Designing a small helical binder for pseudoazurin

How does a small protein grip a surface made mostly of loops, where greasy methionines, prolines and leucines lie among histidines and charged groups? It has to cover the nonpolar patches without leaving buried polar atoms unpaired. That is the problem posed by this site on pseudoazurin, a copper-binding electron carrier, here from Gammaproteobacteria. All structures and binding effects below are computed, not measured, and may be mistaken.

Target: MSSISLRGAILALAMASTSALAADHEVKMLNQGKDGMMTFEPGFLNVAAGDTVTFLPTDMAHNTHSVLSPAEGATWNGSMGEKITVTLNKEGVYLYQCDPHLPLGMVGVIQVGEASNLKDAKKHAEGMNDRIAVNKERLQQYLGLVK

Starting binder, 94 residues: QEKLYRAFMQMAYNFSEPLWRKFNKEGDYDKYQEVFKKFAKKFLKIFEEFIKTGKADELKKNFKKLADEFFGDDDDDDFDFEEDLEEIIEARAQ

The binder meets the target with its first helix, which includes positions 5 to 21, and its second, which includes 29 to 49. Every substitution is in the binder, and each candidate is made from and compared with the best design so far, initially the starting one.

Problem: What happens when M9W and K37Y put an aromatic ring on each helix?

Solution: Predicted binding is much weaker. Binder Met9 lies against target Met37, Met38, Leu104 and Val134, whereas Trp9 gives up Met38 and Leu104 and reaches Asn135. Tyr37 lacks the hydrogen bond from Lys37 to the target's Asp130 backbone. A rigid indole may fit this patch less well than flexible methionine.

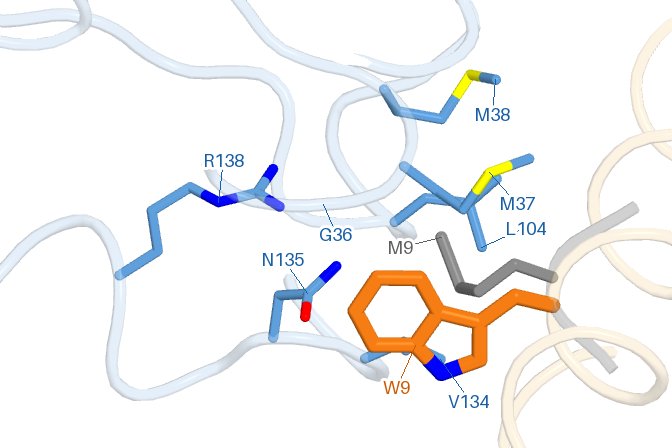
M9W, with the old side chain gray, the new one orange, and target residues including Met37, Met38, Leu104 and Val134 blue. These views use one predicted model apiece and draw its polar contacts as dashes; a bond that most other predictions lack is treated as absent in the text.

Problem: How does the binder fare with smaller side chains from Y5H, Y13M and D30S?

Solution: It scores far below the start. His5 loses the tyrosine's hydrogen bonds to target Asn135 and the Met37 backbone. Met13 leaves target Ala61 and His101, and uncharged Ser30 cannot keep the salt bridge to target Arg131.

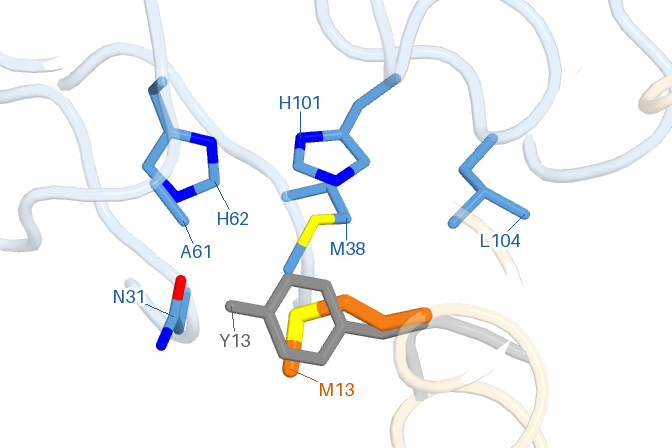
Y13M with target Asn31, Met38, Ala61 and His101.

Problem: What do M9F, Y29I and F36T do together?

Solution: The candidate is far less likely to bind, by the model, and has no reliable placement. Originally Tyr29 hydrogen-bonds to target His65, and Phe36 covers target Pro103 and Leu104. Isoleucine cannot make that bond and threonine offers less nonpolar surface, though no new contacts are available to confirm a cause.

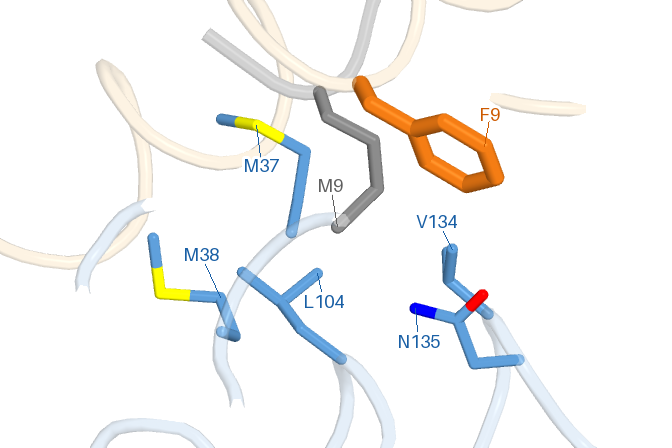
M9F with target Met37, Met38, Leu104 and Val134.

Problem: What is the effect of Y5W with the charge-preserving K37R?

Solution: The pair is predicted to be deleterious. Arg37 keeps the bond to the target's Asp130 backbone but no longer packs against that residue. Trp5 trades the tyrosine's hydrogen bonds for nonpolar contact with target Val134. Either substitution could be responsible.

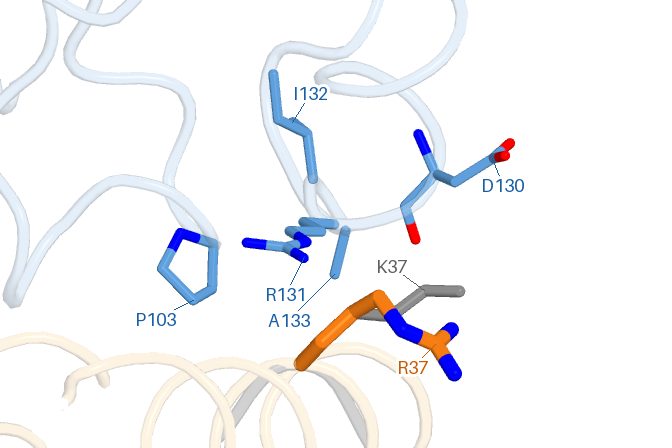
K37R with target Asp130, Arg131 and Ala133.

Problem: What follows when Y5F and Q33V remove polar groups from both helices?

Solution: The candidate is inferior by the score. Phe5, lacking the hydroxyl, has no lasting target contact. Val33 touches target Arg131 but loses the glutamine's bond to the Asp99 backbone and its contact with Leu102 and Pro103. The binder shifts, suggesting that these polar groups help position it.

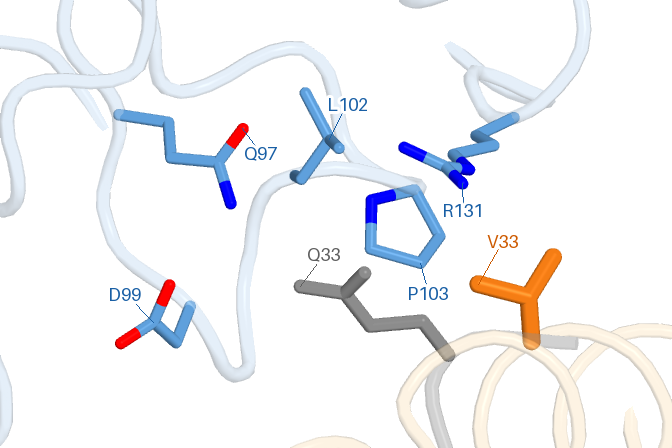
Q33V with target Asp99, Leu102, Pro103 and Arg131.

Problem: How do S16N, W20S and F36L affect the design?

Solution: Predicted binding is far weaker, and the model cannot place the binder with confidence. In the starting design, Ser16 hydrogen-bonds to target His101 and Trp20 rests on target Asp99 and Pro100. Removing the rings at 20 and 36 plausibly takes away too much covering surface.

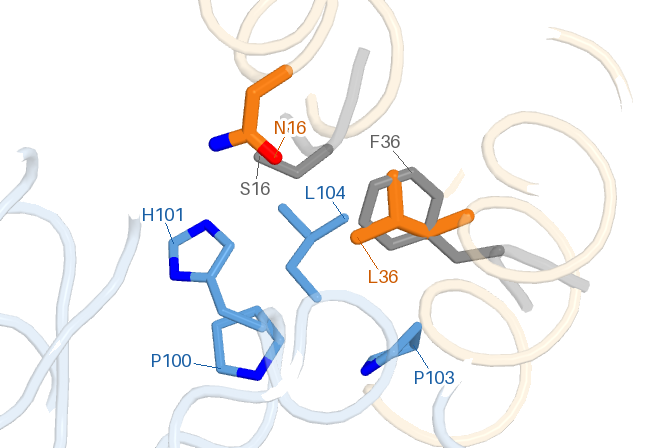
F36L and S16N with target Pro100, His101, Pro103 and Leu104.

Problem: What comes of the polar exchanges R6Q and Q33H?

Solution: They are predicted to be about neutral and are not kept. Like glutamine, His33 can donate a hydrogen bond, and it retains the one to the target's Asp99 backbone while adding another to Arg131. Gln6 stays on target Met37 but leaves Gln32, so gain and loss may cancel.

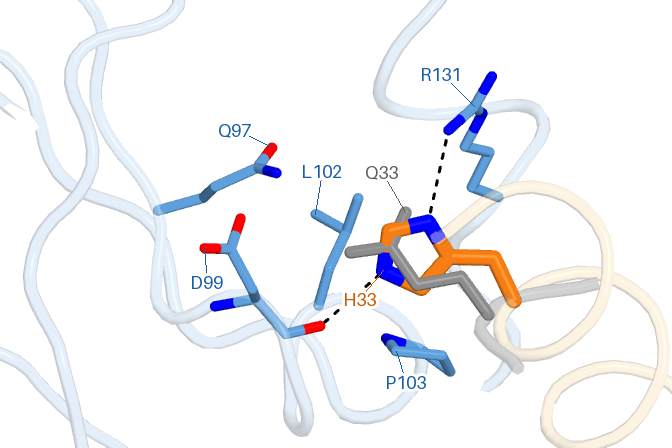
Q33H with target Asp99, Leu102, Pro103 and Arg131.

Problem: Where do Q10N, Y29E and Y32Q leave the binder?

Solution: It scores far below the start, with no dependable bound arrangement. Binder Gln10 only grazes the target, but Tyr29 lies on target His65 and Asp99, and Tyr32 covers Pro100 and bonds to its backbone. Losing both rings probably matters, and Glu29 might also repel target Asp99.

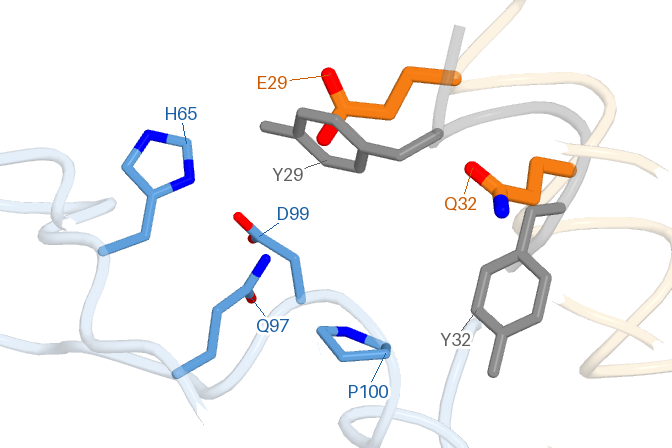
Y29E and Y32Q, with the variant laid onto the earlier design's pose, beside target His65, Asp99 and Pro100.

Problem: What do two leucines, R6L and F36L, bring?

Solution: They are predicted to be strongly deleterious. Leu6 loses the arginine's contacts with target Gln32 and Met37, and Leu36 reaches target Pro103 but no longer Leu104. The binder moves, and its Phe8 leaves target Val134. Nonpolar character alone apparently does not ensure a fit.

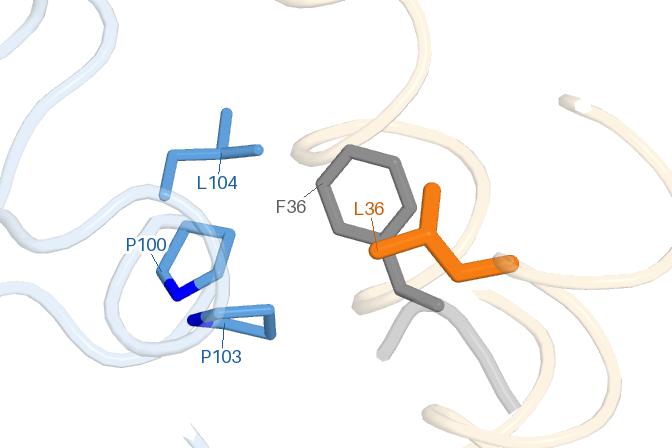
F36L with target Pro100, Pro103 and Leu104.

Problem: What happens when F8Q, F36Q and A40S make nonpolar positions polar?

Solution: The candidate is much less likely to bind, by the model. Gln8 scarcely reaches target Val134, which Phe8 covered. Gln36 bonds to the target's Asp99 backbone but abandons Leu104, while Ser40 settles against target Pro103. The binder's Ser16 hydrogen bond and Asp30 salt bridge also vanish. New polar bonds seem poor compensation for these losses.

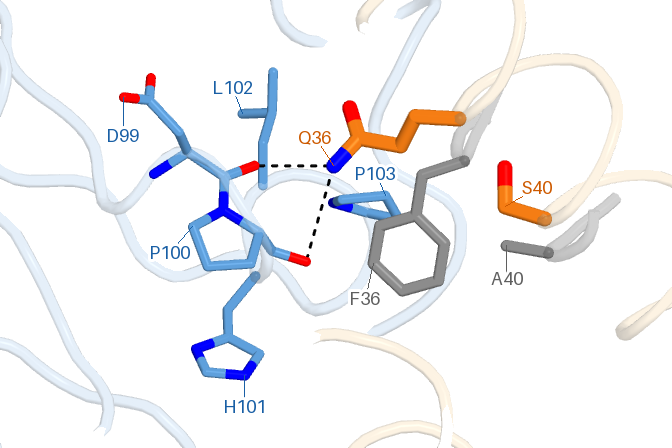
F36Q and A40S, with the old binder laid onto the new pose, beside target Asp99, Pro100 and Pro103.

Problem: How does the binder respond to R6E and F36M?

Solution: Predicted binding is stronger, and this becomes the best design so far. Glu6 hydrogen-bonds to target Gln32, which Arg6 simply lay against. Met36, long and flexible, covers both target Pro103 and Leu104 as phenylalanine did, and binder Lys41 gains contact with target Ala133. The two substitutions' shares cannot be separated.

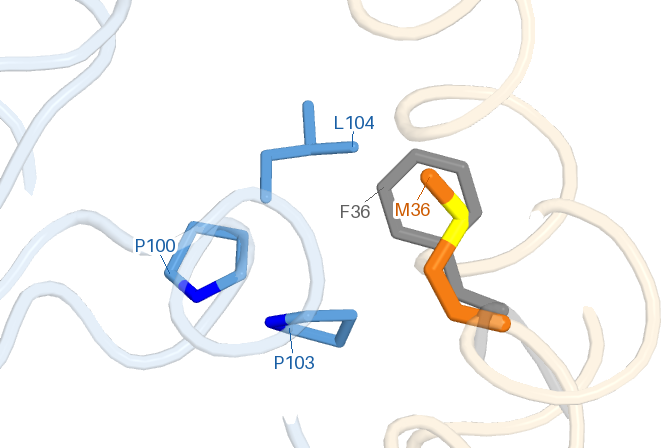
F36M with target Pro100, Pro103 and Leu104.

Problem: What do E6R, Y13R and Y32H make of this new design?

Solution: The result is inferior by the score. Arg6 keeps the glutamate's contacts, so the tyrosines are likelier causes. Arg13 holds target Met38 but loses Ala61 and His101, and the shorter His32 loses both packing and backbone bonding at target Pro100.

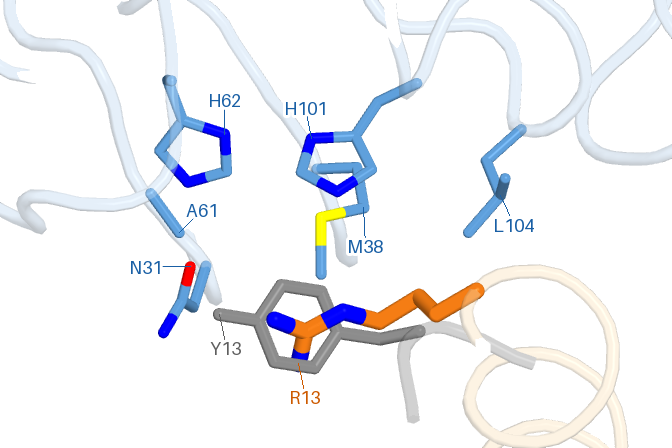
Y13R with target Met38, Ala61 and His101.

Problem: What is the effect of Y5W, D30W and K37V?

Solution: The set is predicted to be beneficial and is carried forward. Trp5 again gives up hydrogen bonds to lie on target Val134. Trp30 replaces the salt bridge to target Arg131 with packing and a hydrogen bond from its own backbone. Val37 leaves target Asp130 for Pro103 and stays against Arg131. Arginine's flat head and aliphatic stem may welcome such neighbors. Since Y5W also appears in a losing candidate, its own value is unclear.

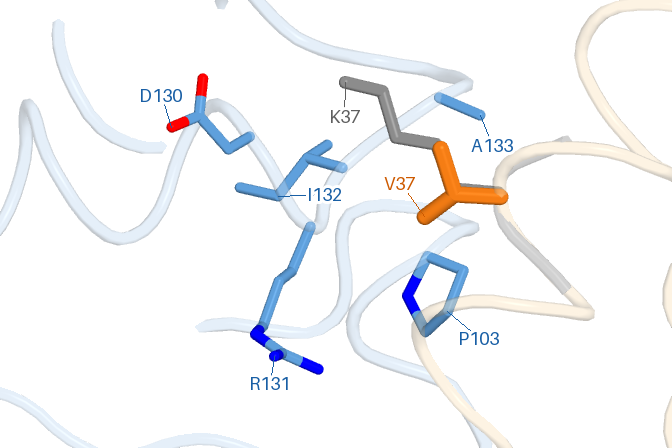
K37V with target Pro103, Asp130 and Arg131.

Problem: How do S16A, R21D and Q33Y compare with the best design so far?

Solution: They score below it. Ala16 has no hydroxyl for target His101, and position 21 makes no stable contact before or after. Tyr33 keeps the bond to the target's Asp99 backbone and adds one to Gln97, but binder Tyr29 leaves target His65, perhaps displaced by the larger ring.

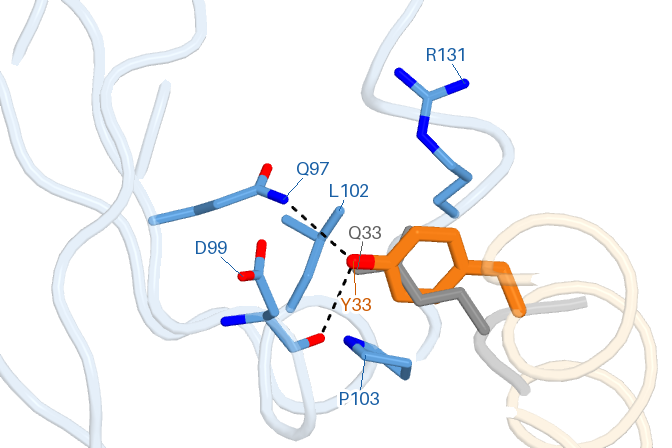
Q33Y with target Gln97, Asp99, Leu102, Pro103 and Arg131.

Problem: What if Q33Y comes with K31G and E49K instead?

Solution: Predicted binding is weaker. Positions 31 and 49 stay clear of the target, although glycine could loosen the second helix. Tyr33 covers more than glutamine does, yet binder Tyr29 loses target His65 and Asp99, and Met36 loses target Leu104. Crowding is again a possible reason.

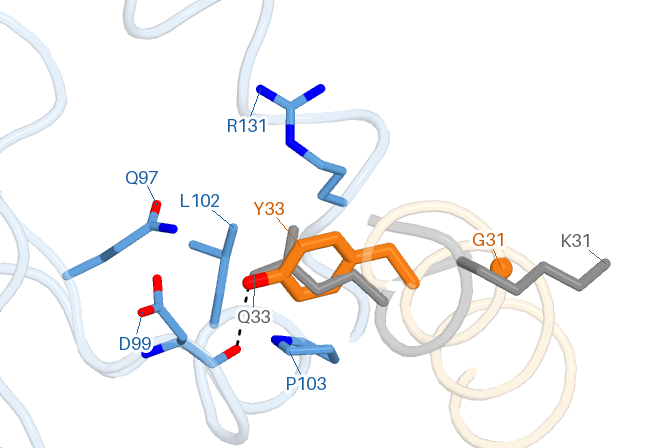
Q33Y and K31G with target Asp99, Leu102, Pro103 and Arg131.

Problem: What results from M9V, S16E and W30E?

Solution: The candidate is markedly inferior by the score. Val9 still touches target Met37 and Glu16 still bonds to target His101, but Glu30 forms no lasting link to target Arg131 despite their opposite charges. Losing the tryptophan's packing may contribute, as may binder Phe8 and Ala12 slipping off target Val134 and Leu104.

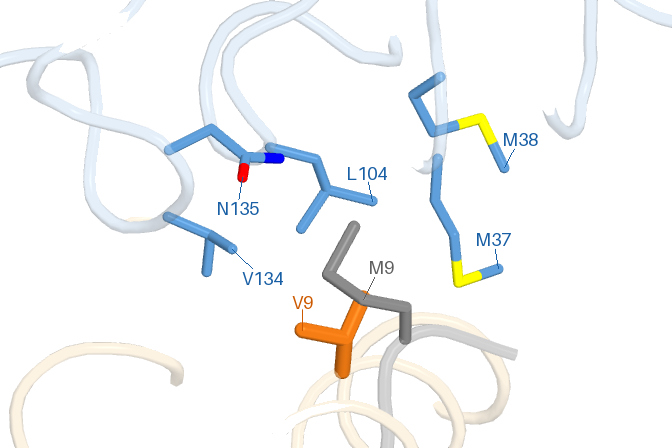
M9V with target Met37, Met38, Leu104 and Val134.

Problem: How does Q10N combine with S16A and Q33Y?

Solution: The combination is predicted to be strongly deleterious. Asn10, like glutamine, only brushes target Met37. Tyr33 again bonds to target Gln97, while Ala16 loses target His101, Tyr29 loses target His65, and Glu6 loses its bond to target Gln32. These changes do not clearly explain the size of the drop.

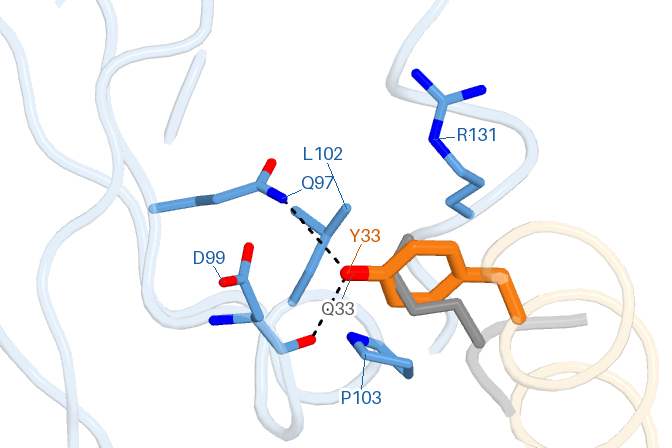
Q33Y with target Gln97, Asp99, Leu102 and Pro103.

Problem: What do F8L, Y29H and V37L do?

Solution: They make binding far less likely, by the model. Leu8 no longer holds target Val134, and His29 leaves target His65 and hardly meets Asp99. Leu37 moves off target Pro103 toward Ile132 and Ala133. The smaller side chains at 8 and 29 probably lack the necessary reach.

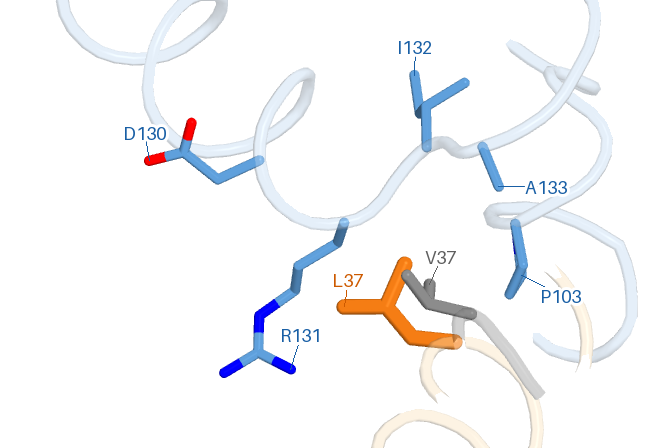
V37L with target Pro103, Arg131, Ile132 and Ala133.

The best design overall carries Y5W, R6E, D30W, F36M and K37V. It scores above the start, and its interface is predicted with confidence.

Final binder: QEKLWEAFMQMAYNFSEPLWRKFNKEGDYWKYQEVMVKFAKKFLKIFEEFIKTGKADELKKNFKKLADEFFGDDDDDDFDFEEDLEEIIEARAQ

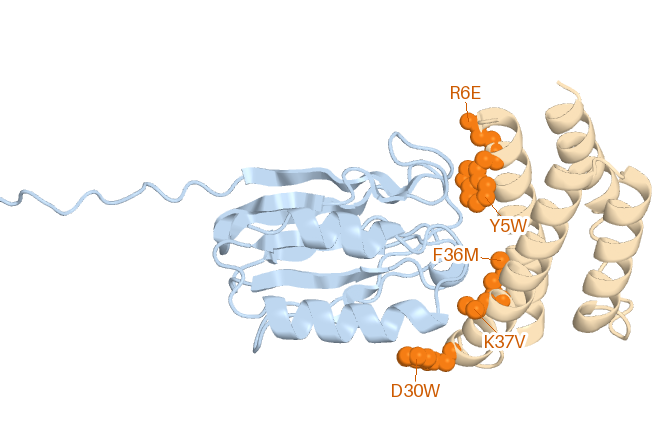
The final complex, with the target pale blue, the binder pale orange and side chains that differ from the start as orange spheres.

What does this target want from a binder? Because substitutions always come in groups, each preference is an inference. On the first helix, the predictions favor aromatic rings at 5 and 8 by target Val134, methionine at 9 by Met37, tyrosine at 13 across Met38, Ala61 and His101, and tryptophan at 20 over Asp99 and Pro100. Glu6 and Ser16 supply hydrogen bonds to target Gln32 and His101.

On the second helix, they favor tyrosines at 29 and 32, against target His65 and Pro100 respectively, and a medium-sized donor, glutamine or perhaps histidine, at 33 for the target's Asp99 backbone. Position 36 suits a nonpolar side chain that spans target Pro103 and Leu104, while Trp30 and Val37 pack around target Arg131. The predictions discourage shrinking the aromatic residues at 8, 13, 20, 29 and 32, placing leucine or a polar group at 36, and enlarging 33 to tyrosine, whose extra contacts come with losses for its neighbors.